Q: A phenylalanine at the end of a helix, just ahead of a loop, marks this site on FAD assembly factor SdhE from Hyphomicrobiales. How does an antibody Fv meet it?

The target sequence, possibly one domain of the protein: MDYLLGRFAEQAVDSMNSDEIAVLERLIDMQDPEIELSVYEGYSLGDKDLDTLIVLIREFHNFPGTRQ

The starting Fv: VH: EVQLLESGGGLVQPGGSLRLSCAASGFTFSDYTMSWVRQAPGKGLEWVSSIGNAFNITYYADSVKGRFTISRDNSKNTLYLQMNSLRAEDTAVYYCARRPPIDSDSPKNGTVWGQGTTVTVSS VL: QAVLTQPASLSASPGASASLTCTLRSGISVGGNFVYWYQQKPGSPPQYLLRYFSDSHKQQGSGVPSRFSGSKDASANAGILLISGLQSEDEADYYCMIVLDMSNVFGGGTKLTVL

A: All structures and binding outcomes here are computed predictions, and none has been measured. Numbering runs sequentially along each chain, not by an antibody scheme.

That residue is target Phe60, touched by heavy-chain Tyr59 and light-chain Asp101 and Met102. Heavy-chain Phe55 and Ile57 cover a largely hydrophobic patch on the target's helices, while heavy-chain Ile102 lies where helix gives way to loop. Light-chain Asn33, Phe34, Phe53 and His57 meet that loop around target Asn62 and Pro64. Each design is compared with the template, meaning the best design so far.

Q: What happens with heavy-chain G52T/T58R, in CDR-H2?

A: The modelled interface improves greatly, and this becomes the template. Heavy-chain Gly52 has no steady contact, whereas threonine rests against target Leu56. Heavy-chain Arg58 keeps the backbone hydrogen bond to target Ser15. Nearby, heavy-chain Phe55 gains target Thr52, though heavy-chain Ile57 loses target Met16. Filling space beside the leucine plausibly helps, but neither mutation is tested alone.

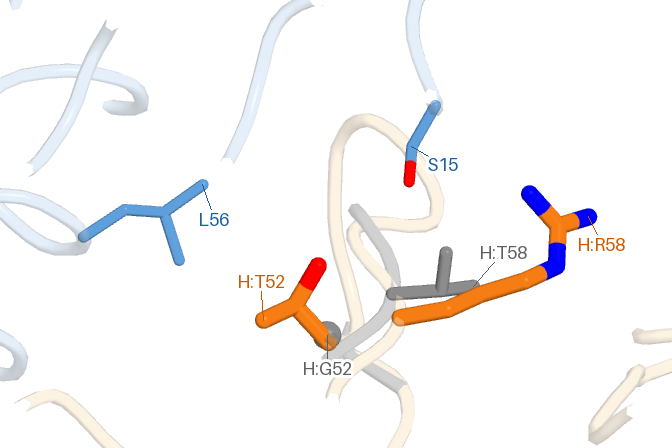
Heavy-chain G52T/T58R beside target Ser15 and Leu56, with old side chains gray, new ones orange and target residues blue. The close-ups each come from a single predicted structure, whose polar contacts are dashed; the discussion ignores those that don't recur across predictions.

Q: And heavy-chain I57T, in the same loop?

A: It brings a large predicted loss. Isoleucine touches target Phe8 and Ala12, while threonine touches target Ala12 and Met16. A smaller side chain bearing a hydroxyl probably covers this greasy patch less well.

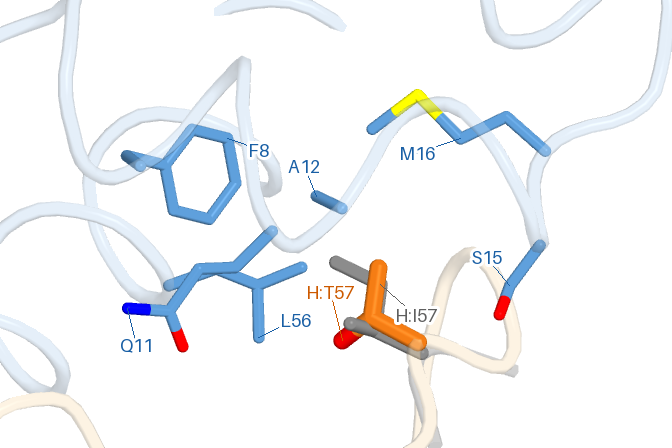
Heavy-chain I57T with target Phe8, Ala12 and Met16.

Q: What about heavy-chain I57Y?

A: Predicted binding is essentially unchanged, so isoleucine stays. Tyrosine gives up target Phe8 and lies along target Gln11, Ala12 and Ser15. Contact with that phenylalanine therefore seems dispensable if the side chain is large enough to cover the neighbouring helix surface.

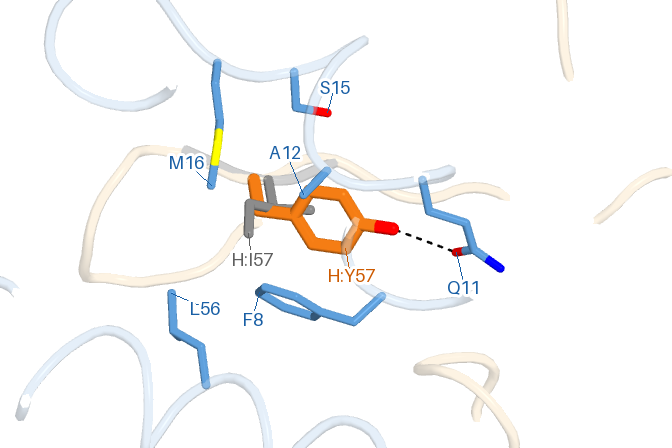
Heavy-chain I57Y with target Phe8, Gln11, Ala12 and Ser15.

Q: How does heavy-chain Y59R fare?

A: The predicted effect is negative. This CDR-H2 tyrosine leans on target Gln11, and arginine keeps that contact and adds a hydrogen bond. Light-chain Met102 meanwhile trades target Glu59 for target Phe8. The new bond apparently cannot make up for replacing an aromatic ring with a flexible, charged chain.

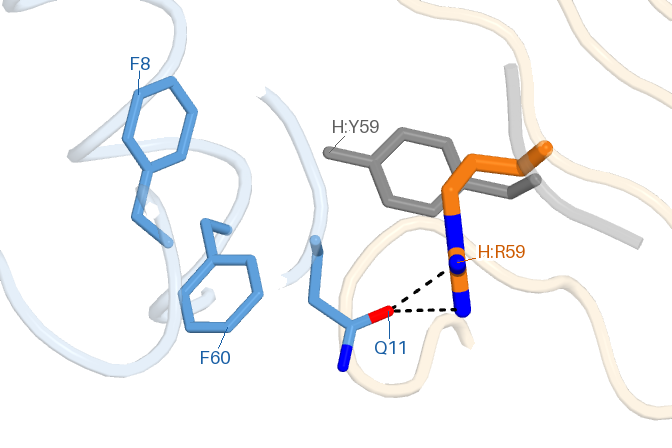
Heavy-chain Y59R near target Phe8, Gln11 and Phe60.

Q: What does light-chain H57S do in CDR-L2?

A: The modelled interface holds about level, and the template stays. Histidine touches target Pro64 and Gly65 and hydrogen-bonds to the glycine's backbone, while serine only grazes them. Those contacts appear to contribute little.

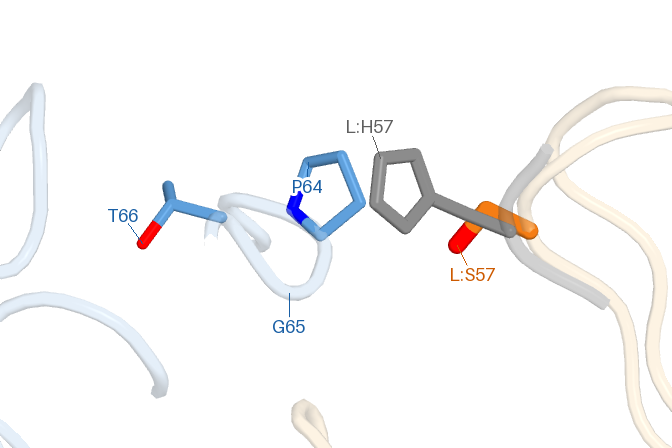
Light-chain H57S beside target Pro64, Gly65 and Thr66.

Q: And heavy-chain R58K?

A: The predicted effect is neutral, so arginine remains. Both residues hydrogen-bond to target Ser15 through their own backbone, which probably explains why either long, positive side chain serves.

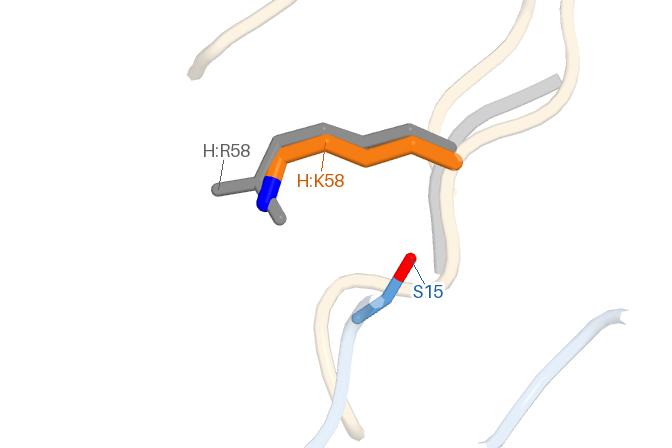
Heavy-chain R58K next to target Ser15.

Q: What comes of light-chain D101N, in CDR-L3?

A: Predicted binding is reduced. Aspartate forms a salt bridge with target Arg7 and sits against target Phe60. Asparagine, similar in shape but uncharged, loses both and merely brushes target Gln11. The cost could come from the lost packing, so charge alone cannot be blamed.

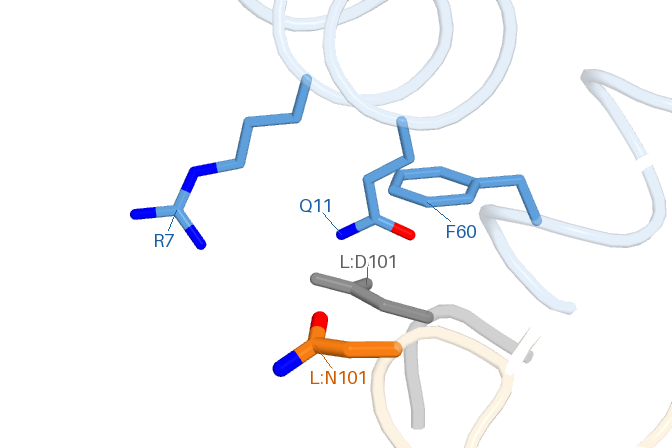
Light-chain D101N with target Arg7, Gln11 and Phe60.

Q: What about heavy-chain R99K, in CDR-H3?

A: It gives a predicted gain and is carried forward. Neither residue contacts the target steadily, so the effect looks indirect. Heavy-chain Ile102 gains contact with target Arg58 and Phe63, and heavy-chain Asp103 forms a salt bridge with that same arginine. The slimmer lysine may let the loop settle against the target.

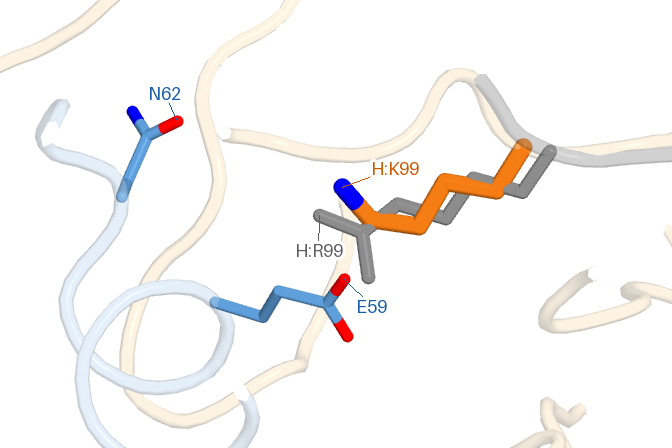
Heavy-chain R99K with target Glu59 and Asn62.

Q: How does heavy-chain I57P do together with light-chain M102H?

A: The modelled interface deteriorates sharply. In the template, the isoleucine touches target Phe8 and Ala12, and the methionine touches target Glu59 and Phe60, sharing a backbone hydrogen bond with the latter. The variant cannot be placed reliably, so its contacts are unknown. Proline may distort CDR-H2, but either mutation could be responsible.

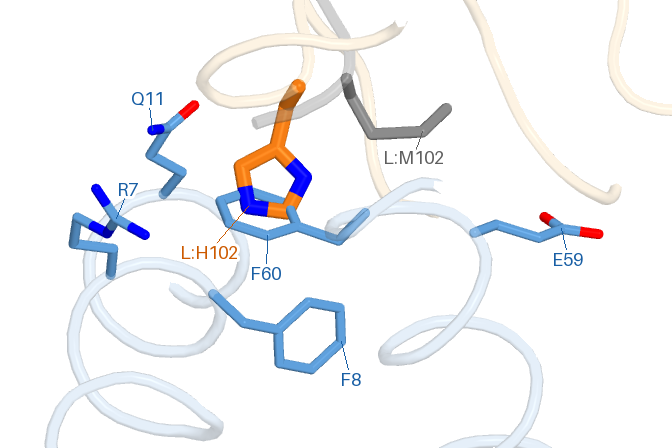
Light-chain M102H, laid onto the earlier design's pose, near target Glu59 and Phe60.

Q: And heavy-chain I102Y/D103E?

A: The predicted effect is strongly negative. Tyrosine keeps isoleucine's contacts with target Arg58, Glu59, Asn62 and Phe63, adding a hydrogen bond to the last one's backbone. Glutamate keeps the salt bridge and reaches target Val55, but drops aspartate's bond to target Gly65. Elsewhere, heavy-chain Tyr59 loses target Gln11 and Phe60, and light-chain Phe34 loses a bond to target Asn62. Two larger residues in CDR-H3 may push the other loops out of position.

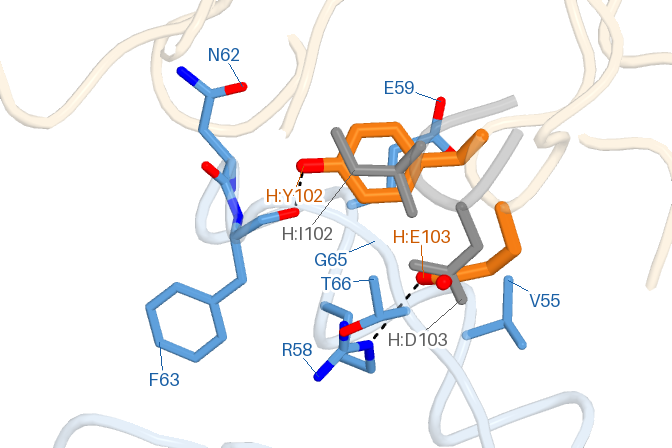
Heavy-chain I102Y/D103E with target Val55, Arg58, Phe63 and Gly65.

Q: What does heavy-chain I57L do?

A: Predicted binding stays about the same, and isoleucine is kept. Leucine retains target Phe8 and Ala12 and also reaches target Met16 and Leu56. This fits a position that needs enough hydrophobic bulk, with little reward for further contact.

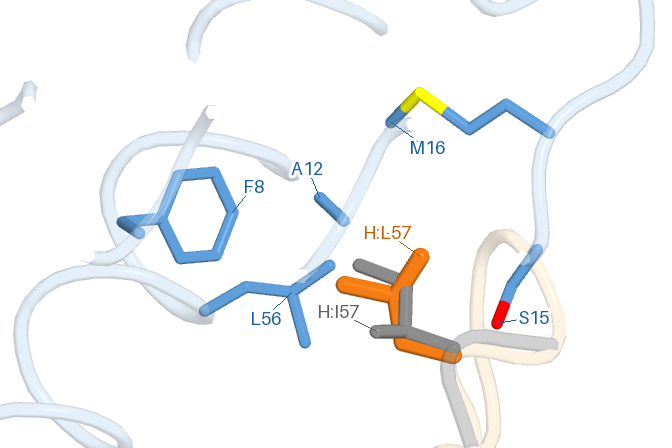
Heavy-chain I57L among target Phe8, Ala12, Met16 and Leu56.

Q: What about light-chain F53M/D101G?

A: The result is a large predicted loss. The CDR-L2 phenylalanine lies against target Phe63 and Pro64, whereas methionine meets target Asn62 instead. Glycine gives up aspartate's salt bridge to target Arg7, along with its packing and backbone bond to target Phe60. Heavy-chain Asp103 also loses its salt bridge. Two anchoring points seem to loosen together, and their shares cannot be separated.

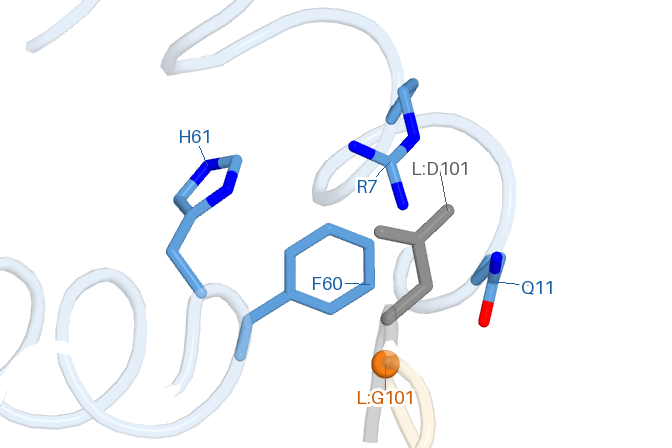
Light-chain D101G with target Arg7, Gln11, Phe60 and His61.

Q: And light-chain M102G?

A: Predicted binding is improved, making this the new template. Methionine's packing against target Glu59 and Phe60 disappears, but glycine keeps the backbone-to-backbone hydrogen bond with target Phe60. Next door, the backbone of light-chain Asp101 gains a bond to target Gln11. Less bulk or more backbone freedom may let CDR-L3 fit more closely.

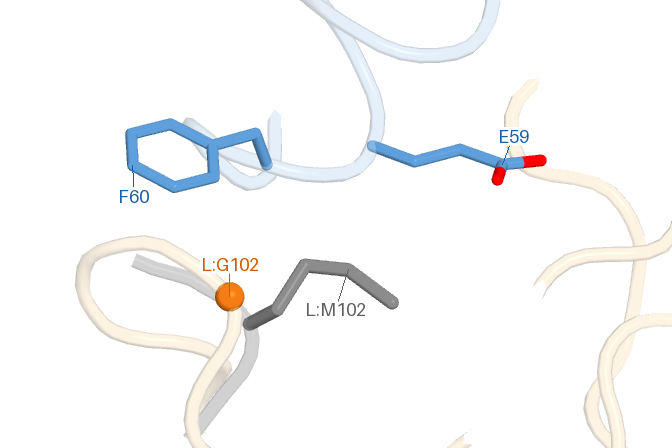
Light-chain M102G beside target Glu59 and Phe60.

Q: How does light-chain N33T fare in CDR-L1?

A: There is no clear predicted gain or loss, so asparagine stays. Threonine's hydroxyl can stand in for the amide, and the hydrogen bond to target Asn62 persists. A new bond from heavy-chain Thr33 to target Glu59 brings no evident benefit.

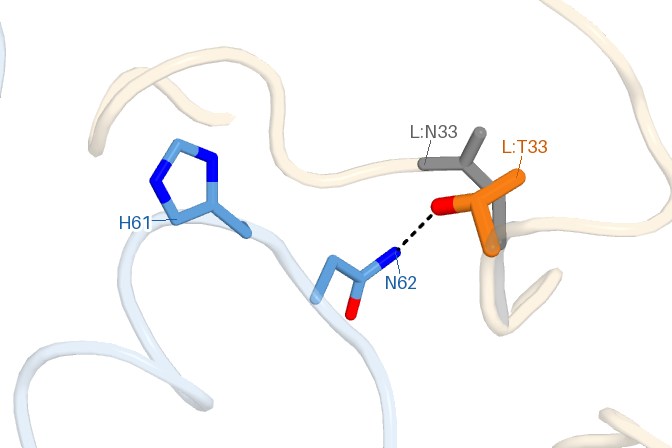
Light-chain N33T near target His61 and Asn62.

Q: And light-chain N33L?

A: The predicted effect is again neutral, and the template stands. Leucine replaces the hydrogen bond to target Asn62 with packing, while the backbone of light-chain Val99 picks up a bond to that residue. A polar side chain thus seems optional here.

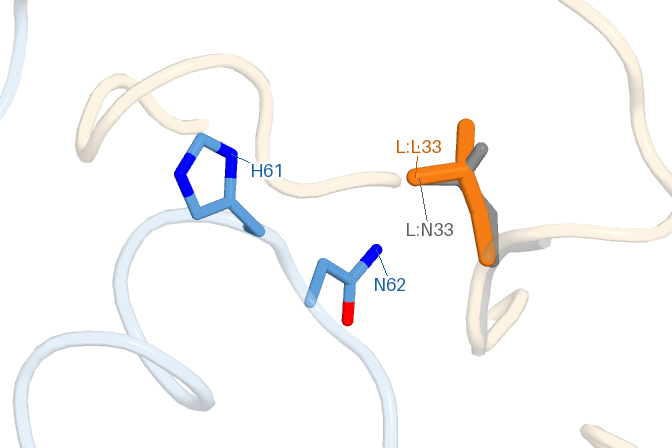
Light-chain N33L near target His61 and Asn62.

Q: What happens when heavy-chain I102P is paired with light-chain F34L?

A: The modelled interface is about as good as before, and neither is adopted. Proline keeps target Glu59 and loses target Arg58, Asn62 and Phe63, but gains target Val55 and a backbone bond with target Gly65. Leucine reproduces phenylalanine's backbone bonds to target Asn62 and its packing along the loop. Heavy-chain Thr33 and Lys99 also reach target Glu59, so gains may offset losses.

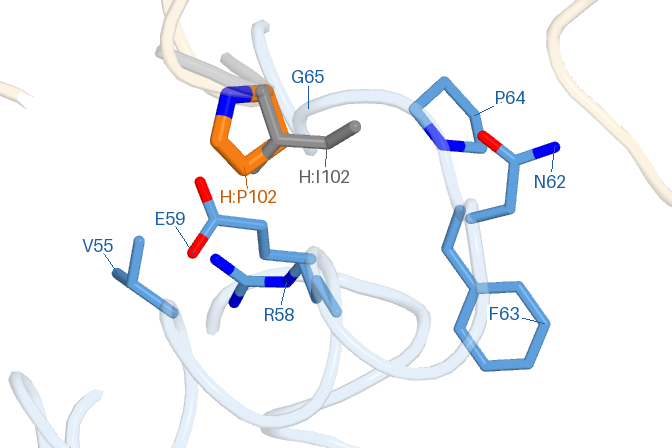
Heavy-chain I102P with target Val55, Glu59, Phe63 and Gly65.

Q: What about heavy-chain F55Y with light-chain D101Q?

A: Predicted binding is effectively unchanged, leaving the template in place. Tyrosine keeps most of phenylalanine's contacts, losing target Val23 and adding a hydrogen bond to the backbone of target Asp49. Glutamine loses the salt bridge to target Arg7 but preserves the packing against target Phe60 and both backbone bonds. Unless tyrosine is compensating, that fit seems to matter more than the charge.

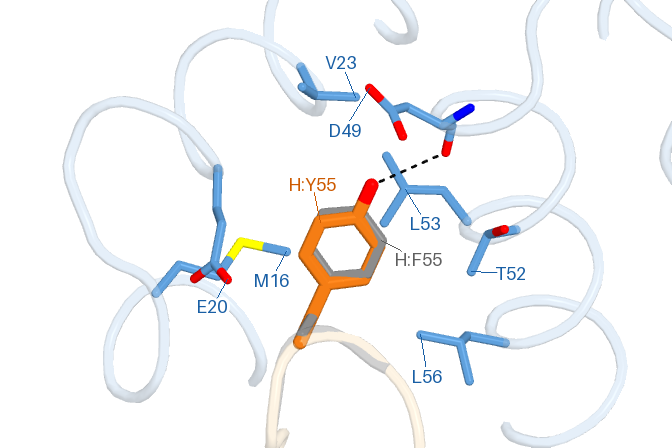
Heavy-chain F55Y among target Met16, Val23, Asp49, Leu53 and Leu56.

Q: Which design comes out best overall?

A: The one carrying heavy-chain G52T/T58R/R99K and light-chain M102G, a large predicted gain over the start, with a confidently modelled interface.

Its sequence: VH: EVQLLESGGGLVQPGGSLRLSCAASGFTFSDYTMSWVRQAPGKGLEWVSSITNAFNIRYYADSVKGRFTISRDNSKNTLYLQMNSLRAEDTAVYYCARKPPIDSDSPKNGTVWGQGTTVTVSS VL: QAVLTQPASLSASPGASASLTCTLRSGISVGGNFVYWYQQKPGSPPQYLLRYFSDSHKQQGSGVPSRFSGSKDASANAGILLISGLQSEDEADYYCMIVLDGSNVFGGGTKLTVL

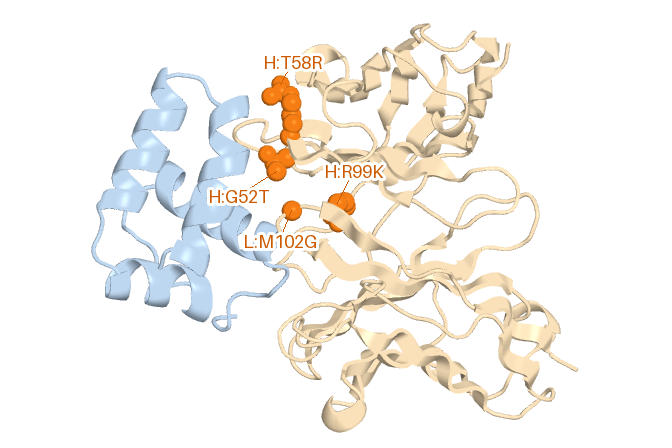
The whole final complex, with the target pale blue, the binder pale orange and side chains that differ from the start as orange spheres.

Q: So what does this target want from a binder?

A: The predictions favor hydrophobic cover of the target's helices by CDR-H2. On the heavy chain, that means aromatic rings at 55 and 59 and a bulky residue at 57, whether isoleucine, leucine or tyrosine. They also favor heavy-chain Thr52 against target Leu56, together with arginine or lysine at heavy-chain 58.

Around target Arg58, they favor heavy-chain Ile102 and Asp103, apparently supported by heavy-chain Lys99. At target Phe60, they favor glycine at light-chain 102 and a residue at light-chain 101, such as aspartate, that preserves packing and backbone bonds. Hydrophobic residues at light-chain 34 and 53 cover the target's loop, while light-chain 33 and 57 are more forgiving.

The changes to avoid are threonine at heavy-chain 57, arginine at heavy-chain 59 and asparagine at light-chain 101. The predictions also disfavor heavy-chain I102Y/D103E, light-chain F53M/D101G, and heavy-chain I57P with light-chain M102H, each judged only as a pair. Throughout, they seem to reward how well the loops sit together more than any added hydrogen bond or contact.